# Nanobody variants against SpeD

The target is SpeD from Caudoviricetes.

Target sequence: MKHVLFNLKDCLPCNCGSTLLDDEEFVKETLIEAAKIGKLEVLKVETHKFDPQGVTGFALLAESHISIHTWPEDNLARCDLFSCNPDTDYKAVINYMQGRFNSAEVKRWSCNRS

Starting nanobody, numbered sequentially along the chain: EVQLVESGGGLVQPGGSLRLSCAASGFTFSFAYMSWVRQAPGKGLEWIGRIFVYGNTKYNPSLESLVTISRDNSKNTLYLQMNSLRAEDTATYYCARDLGTDKDPSLEDLDYWGQGTTVTVSS

The predicted pose of the binder on its target:
């Protein structure tokens, strides 16, 4: 049973002309796909867009969750993944989310909650 | 199974140009950061640069003027363009999948490596 905290730092502009960290739909799509890549069953995904900027997202999974909070002004997202599923590919989730937000650096912490 | 196969190495004259290719399979290439690394004869490994999924690049500052990394996600192929080659650029060149976890380049972030292709720069 593992709980991973990870920060996506220095999220670079993409050539797509979009501010990815402030795009609520993009964050929601990312959580759905990240869960699939982590071999996790999605139950619900909820997001909230803040004024003037920032998105909070939460993926409720069968035995897990993924959360994200974005700070577009700081090119930063703060995330966590908690899973009771021993087949969870936490490295694949982090790598996918890093790539999706074009993050140049990931800081991570993990703990065993057994 | 993850596989990375480099090609395009060979003999080139000083001042010449060469493009290396890296064919990737066994993973979703378009989701992965990729790196190039080289090793000159009798020397340690030298990180060349990283390419992000959207095509942004980060280079070793000492090599930045000599190289361009690109990718074609539709062909699962990574490229290294090298220009104005010098004898000191003689090396085995490797492509690697890059986890990209730290701000500073780290060879420990490279979890799968190709077998390498050899470039010799000689008159």
């Amino acid at each position: 049973m593992k709980h991973v905290l990870f920060n996506l730092k220095d999220c670079l502009p993409c050539n797509c002309g979009s501010t990815l960290l402030d795009d609520e739909e993009f964050v929601k799509e990312t959580l759905i796909e990240a869960a699939k890549i982590g071999k996790l069953e999605v139950l619900k995904v909820e997001t909230h867009k803040f004024d003037p900027q920032g998105v909070t997202g939460f993926a409720l999974l069968a035995e897990s969750h993924i959360s994200i909070h974005t700070w577009p002004e700081d090119n930063l997202a703060r995330c966590d993944l908690f899973s009771c599923n021993p087949d969870t590919d936490y490295k694949a989730v982090i790598n996918y989310m890093q790539g999706r937000f074009n993050s140049a650096e990931v800081k991570r912490w993990s703990c065993n909650r057994s | 199974e993850v596989q990375l196969v480099e090609s395009g190495g060979g003999l080139v004259q000083p001042g010449g140009s060469l493009r290396l290719s890296c064919a990737a399979s066994g993973f979703t290439f378009s989701f992965a950061y990729m790196s190039w690394v080289r090793q000159a004869p009798g020397k340690g490994l030298e990180w060349i640069g990283r390419i992000f999924v959207y095509g942004n690049t980060k280079y070793n500052p000492s090599l930045e003027s000599l190289v361009t990394i690109s990718r074609d996600n539709s062909k699962n192929t990574l490229y290294l363009q090298m220009n104005s080659l010098r004898a000191e650029d003689t090396a085995t060149y490797y492509c690697a999948r890059d986890l990209g976890t730290d701000k500073d380049p780290s060879l420990e972030d490279l979890d799968y490596w190709g077998q390498g292709t050899t470039v010799t720069v000689s008159s």

All structures here are computed models of target and binder, and all binding outcomes are predictions rather than measurements.

## F31->V

If we introduce F31->V, we see looser predicted binding than with the starting design, which serves as the reference until a mutant improves on it. The binder's F31, in CDR1, rests against I37 and Y96, both in helices of the target. The valine mutant cannot be placed on the target with confidence. A short, branched side chain probably cannot cover this hydrophobic patch as the ring does, and F31 stays.

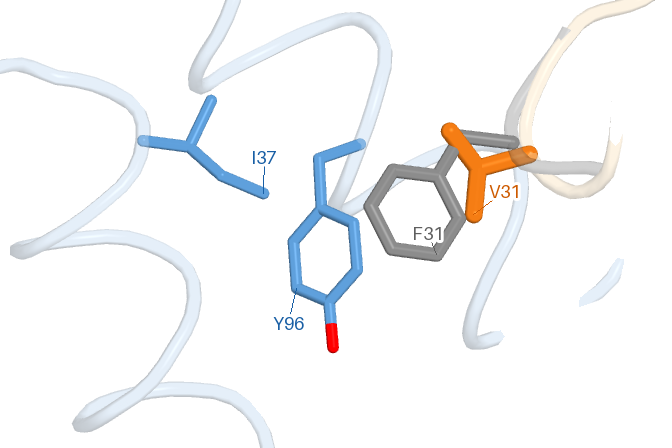
F31->V laid onto the reference pose near target I37 and Y96, with the old side chain gray, the new one orange and target residues blue. Dashes in these pictures mark polar contacts in a single prediction; a bond that most other predictions lack is treated as absent in the text.

## V53->Q/T101->I

Bearing V53->Q/T101->I, the binder is predicted to bind less strongly than the reference. Its V53, in CDR2, lies against target G99, while T101, in CDR3, makes a main-chain hydrogen bond with the backbone of target V106. The mutant has no reliable pose. Glutamine may be too long and polar for the close approach to glycine, but either change could be responsible. Neither is kept.

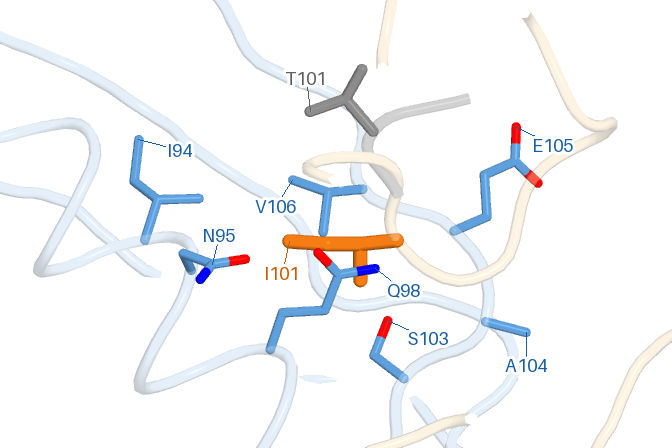
T101->I overlaid on the reference pose, among target residues including I94, N95, Q98 and V106.

## A32->Y

The binder bearing A32->Y is expected to engage the target less tightly than the reference does. Its A32, in CDR1, has no consistent contact with the target, and with the much larger tyrosine the modelled complex becomes uncertain. The contacts do not explain the loss, and the reference is unchanged.

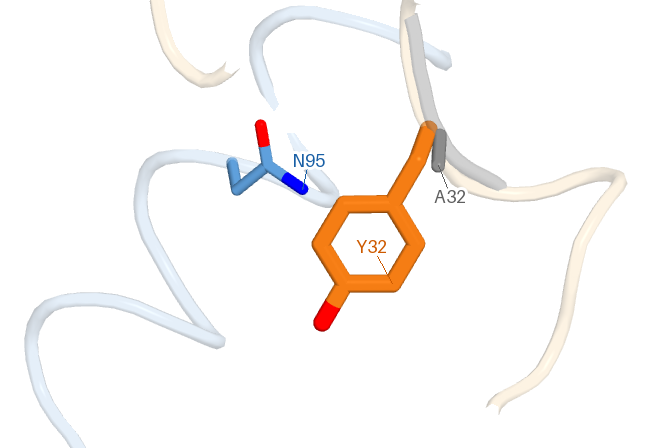
A32->Y laid onto the reference pose beside target N95.

## Y54->H

The CDR2 change Y54->H in the binder weakens predicted binding. The tyrosine nestles among target C14, L20, R100 and N102 and hydrogen-bonds to the backbone of R100. No dependable placement emerges for histidine. Its smaller, more polar ring probably cannot both fill this space and reach the target backbone, so tyrosine is retained.

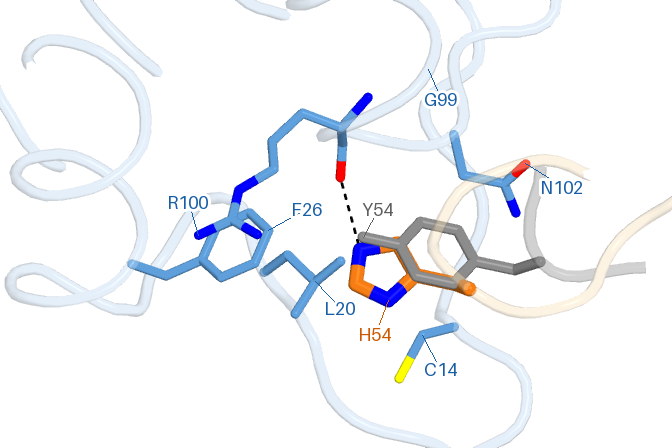
Y54->H with target C14, L20, F26, G99, R100 and N102.

## Y33->F

The Y33->F variant is one to drop, as it is predicted to bind worse. In CDR1, the binder's Y33 lies over target Q98 and G99 and hydrogen-bonds to the backbone of target Q98 and S103. Phenylalanine keeps the ring and lacks only the hydroxyl, yet its binding mode is unresolved. This suggests that the hydrogen bonds matter beyond the packing of the ring.

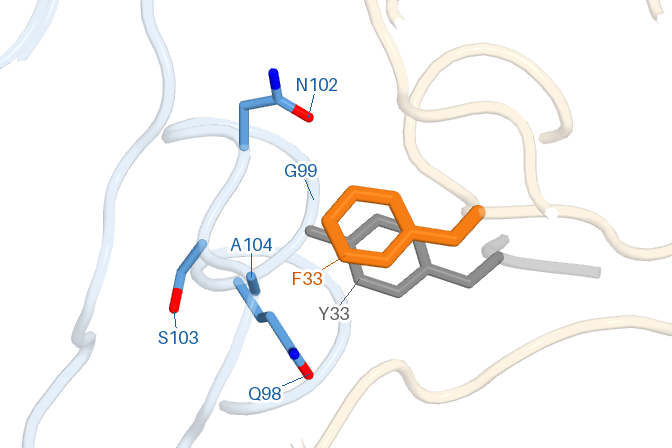
Y33->F with target Q98, G99, N102, S103 and A104.

## R50->Q

If we introduce R50->Q, the prediction is looser binding. The binder's R50, in CDR2, only grazes target A104, but the shorter, neutral glutamine leaves the complex poorly defined. So slight a contact does not account for the result. Arginine may help support the binder's own loops, and it stays.

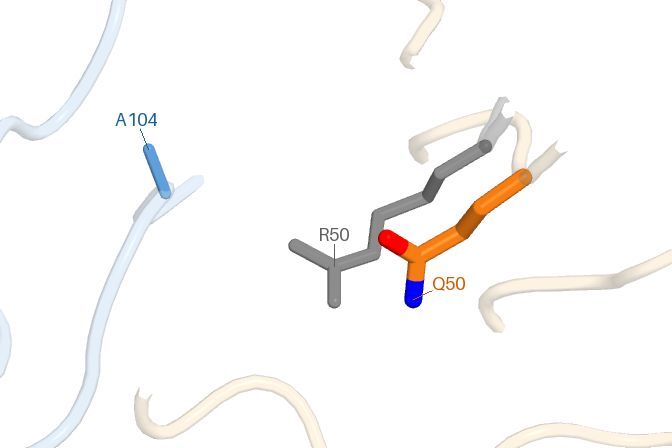
R50->Q next to target A104.

## F31->Y/D102->I

Bearing F31->Y/D102->I, the binder is predicted to bind more strongly, and this mutant becomes the reference. In CDR1, F31 touches target I37 and Y96, whereas the new Y31 is modelled against Y96 alone. In CDR3, D102 skims target A104 and E105, and I102 skims only A104.

The contacts at these two positions offer no clear reason for the gain. Removing a negative charge near target E105 may relieve repulsion, while tyrosine preserves an aromatic ring against the helical patch. Because the changes come together, neither can take the credit alone.

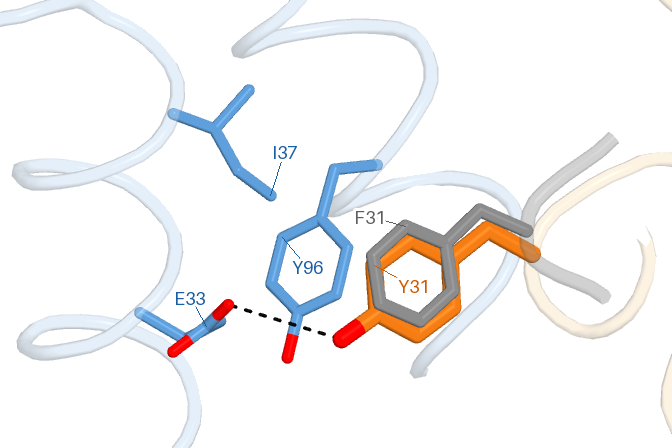
F31->Y with target E33, I37 and Y96.

## V53->L/T101->V

The binder bearing V53->L/T101->V is predicted to engage the target far less tightly than the new reference does. The changes fall where binder V53 meets target G99 and binder T101 pairs with the backbone of target V106, and the mutant yields no trustworthy complex. Leucine could crowd the helix at the glycine, while valine keeps threonine's shape but loses its hydroxyl. The two effects cannot be separated, and both changes are discarded.

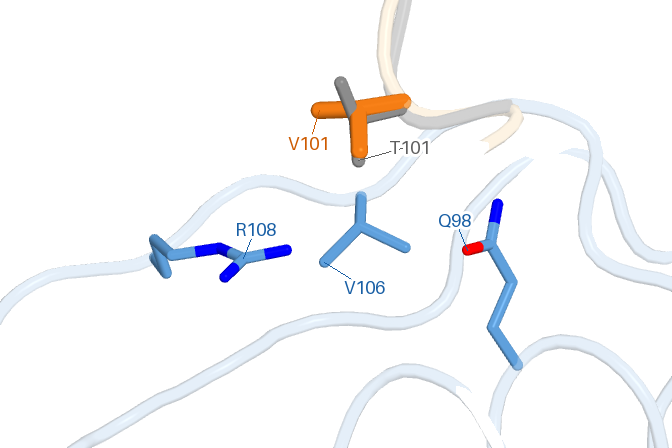
T101->V superimposed on the reference pose near target Q98, V106 and R108.

## Y31->F/K103->Y

The paired CDR1 and CDR3 changes Y31->F/K103->Y greatly weaken predicted binding. In the reference, binder Y31 leans on target Y96, and binder K103 forms a salt bridge with target D10 while lying along target E105. The mutant's position is uncertain. Losing a positive charge beside two acidic residues seems the likelier cause, since phenylalanine already fits position 31 in the starting design, but this pair alone cannot establish that. Neither change is carried forward.

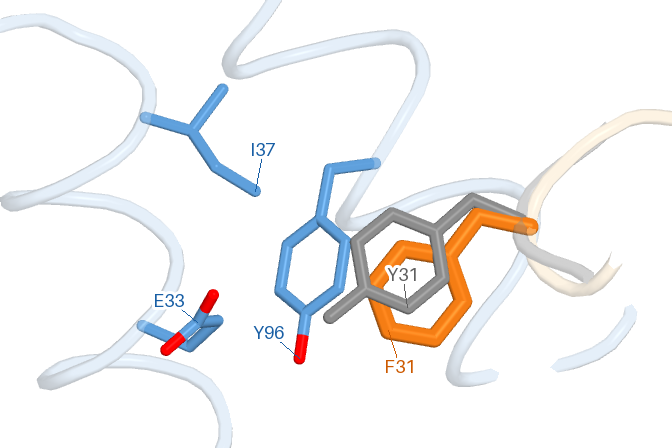
Y31->F laid onto the reference pose with target E33, I37 and Y96.

## T101->F

The T101->F variant is a keeper, predicted to bind far better, and becomes the reference. Threonine at this CDR3 position offers only the main-chain hydrogen bond with target V106. Phenylalanine preserves that bond and sets its ring against K91 and I94 on a target helix and V106 and R108 on a target strand. Elsewhere, binder Y54 gains contact with target C16, and the backbone of binder L99 hydrogen-bonds to target N95.

The ring probably fills a hydrophobic hollow between helix and strand. Lysine and arginine can line such a site because their charged tips sit on long nonpolar stems.

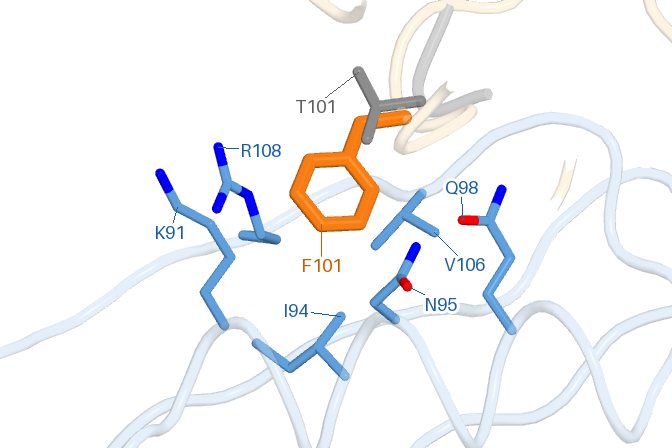
T101->F with target K91, I94, N95, Q98, V106 and R108.

## L99->Q

If we introduce L99->Q, we see looser computed binding. The leucine, in CDR3, hydrogen-bonds through its backbone to target N95. Glutamine instead touches and hydrogen-bonds to target K91, and binder Y54 loses its contact with target C16. The new polar contact may shift the binder away from a better overall fit, so an added hydrogen bond need not be a net gain. Leucine stays.

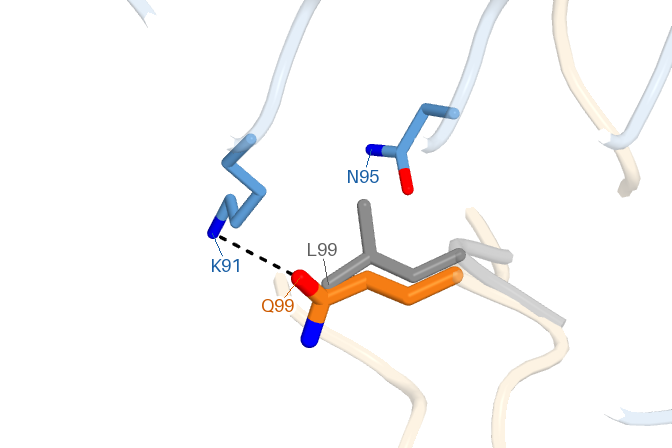
L99->Q with target K91 and N95.

## Y31->H/F52->T

Bearing Y31->H/F52->T, the binder is expected to bind much less strongly. In the current reference, its Y31 contacts target E33, I37 and Y96 and hydrogen-bonds to E33. Its F52, in CDR2, covers target L12, N102 and A104. With both large rings replaced by smaller polar groups, no convincing pose remains. Lost packing at either site or both could explain this, and the pair is rejected.

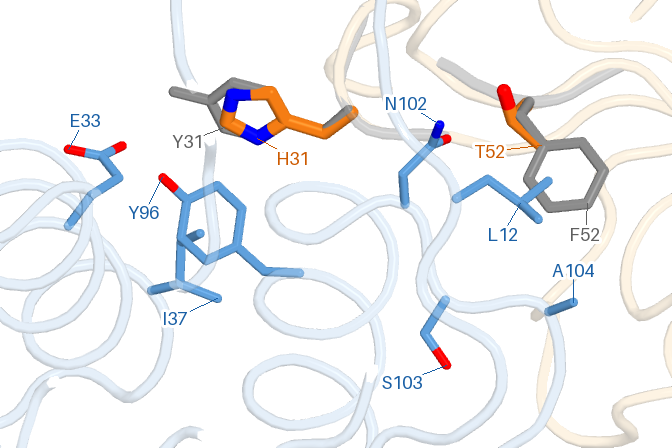
Y31->H/F52->T overlaid on the reference pose, with target residues including L12, E33, I37, Y96, N102 and A104.

## Y54->N

The binder bearing Y54->N is predicted to engage the target far less tightly than the reference does. Its Y54 now contacts target C14, C16, L20, R100 and N102 and still hydrogen-bonds to the R100 backbone. The asparagine mutant cannot be positioned reliably and is set aside. As with histidine, the ability to hydrogen-bond appears insufficient without tyrosine's reach and broad ring.

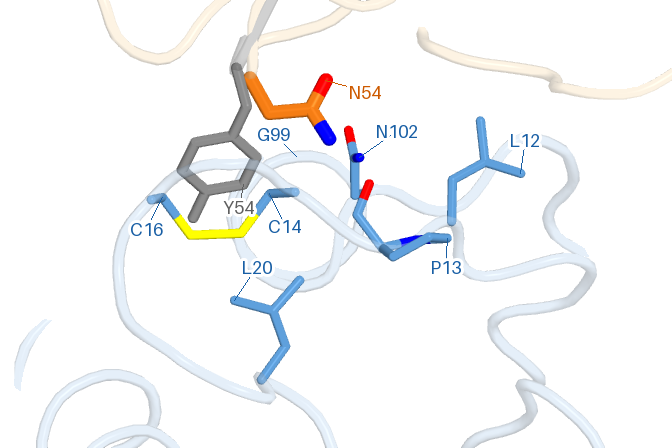
Y54->N laid onto the reference pose, with target residues including C14, C16, L20 and N102.

## K103->Y

The single CDR3 change K103->Y in the binder sharply weakens predicted binding. Lysine pairs with target D10 and lies against target E105, whereas neutral tyrosine cannot form a salt bridge and gives no well-defined complex. This acidic patch seems to favor a flexible, positive side chain, and lysine is kept. The result also suggests that this change could suffice to explain the loss with Y31->F/K103->Y.

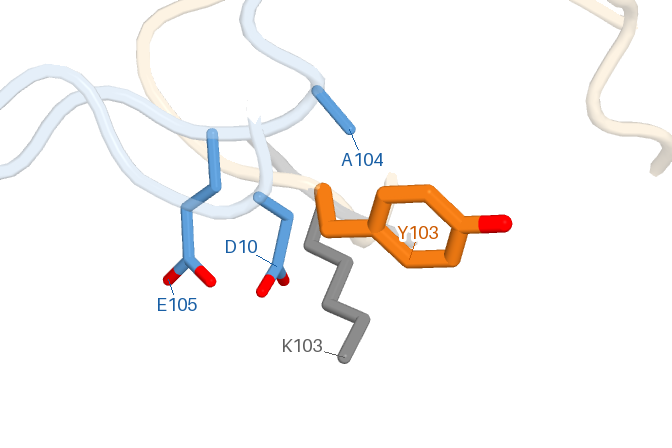
K103->Y with target D10, A104 and E105.

## F52->L/D98->Y

The F52->L/D98->Y variant is dropped, with far worse predicted binding. Binder F52 sits against target L12, N102 and A104, while binder D98, in CDR3, only brushes target N95. How the mutant would sit is unclear. Leucine is hydrophobic but lacks the flat aromatic face, and a bulky tyrosine in place of aspartate might disturb the shape of CDR3. Either could cause the loss.

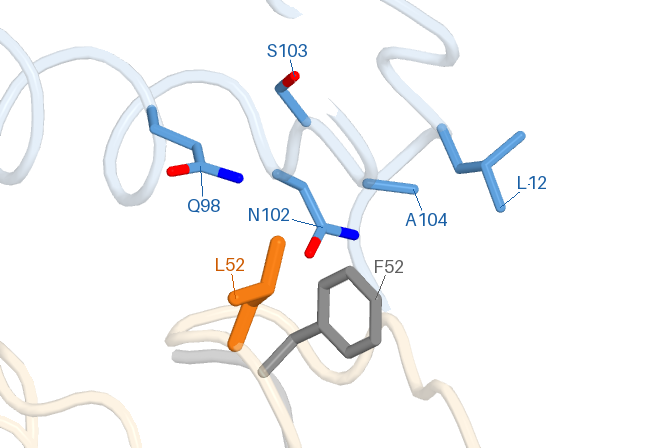
F52->L with target L12, Q98, N102, S103 and A104.

## A32->Y

If we introduce A32->Y into the current reference, we see tighter predicted binding, and the change is carried forward. Alanine makes no lasting contact, but the tyrosine reaches from CDR1 to rest on target N95. Binder L99 now packs against that residue as well.

The same change lowers predicted binding in the starting design, which lacks F31->Y/T101->F/D102->I. Those changes may seat CDR1 and CDR3 so that the ring has room to contribute, though which of them matters is unknown. The value of a change can depend on the rest of the sequence.

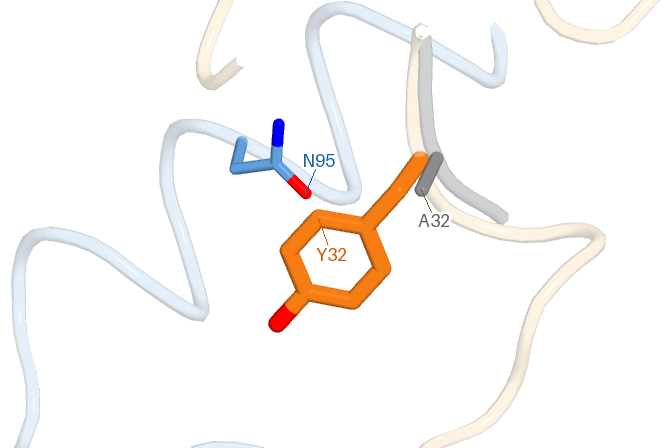
A32->Y beside target N95.

## F52->K

Bearing F52->K, the binder is predicted to bind far less strongly than the reference. The phenylalanine in CDR2 covers target L12, N102 and A104, an uncharged and partly hydrophobic surface. Lysine gives no credible arrangement of the complex, probably because it removes the ring and brings a charge that is costly to bury. This agrees with the paired mutants carrying threonine or leucine here, and phenylalanine stays.

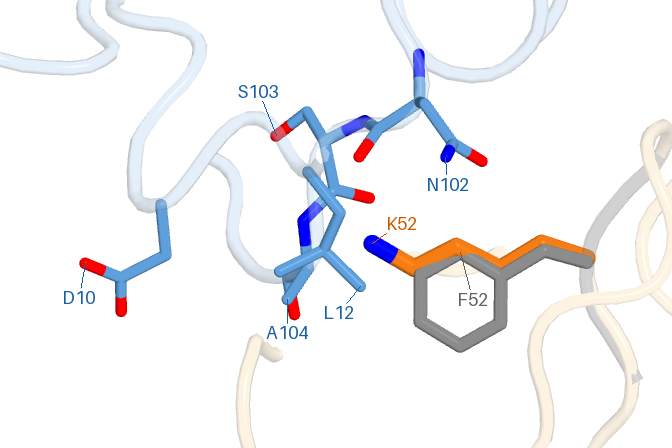
F52->K superimposed on the reference pose near target D10, L12, N102, S103 and A104.

## F31->Y/A32->Y/T101->F/D102->I

The best design overall carries F31->Y/A32->Y/T101->F/D102->I. It is predicted to bind far better than the starting design, and its interface is modelled with confidence.

Final sequence: EVQLVESGGGLVQPGGSLRLSCAASGFTFSYYYMSWVRQAPGKGLEWIGRIFVYGNTKYNPSLESLVTISRDNSKNTLYLQMNSLRAEDTATYYCARDLGFIKDPSLEDLDYWGQGTTVTVSS

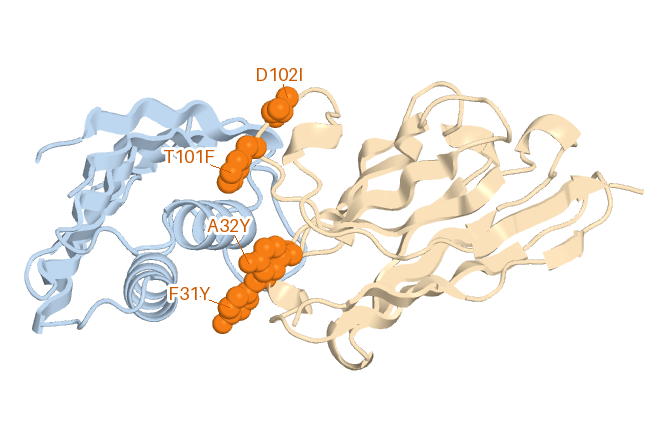
The whole final complex, with the target pale blue, the binder pale orange and the side chains that differ from the start as orange spheres.

## What SpeD wants from a binder

The predictions favor aromatic side chains on all three binder loops. The clearest gain comes from F101, which packs between target I94, N95, V106 and R108 while keeping its backbone bond to V106. In CDR2, F52 covers the surface around target L12 and A104, and Y54 fills the space by target C14, C16 and L20. In CDR1, Y31 lies on target I37 and Y96, and Y32 adds contact with target N95, though it helps only in the improved background.

Polar contacts appear to position these rings. Binder Y33 and Y54 hydrogen-bond to the target backbone, and binder Y31 to target E33. Binder N56 and the backbone of G100 bond to target N102 and Q98 respectively, though neither position is varied. Near acidic target D10 and E105, the models prefer a positive lysine at binder position 103 and, less certainly, an uncharged residue at 102.

The predictions disfavor shrinking the binder's rings at 31 and 54, putting lysine at 52, removing the hydroxyl at 33, exchanging K103 for tyrosine, and placing glutamine at 50 or 99. Keeping the binder's compact V53 and its D98 is also the safer choice, although both are changed only in pairs.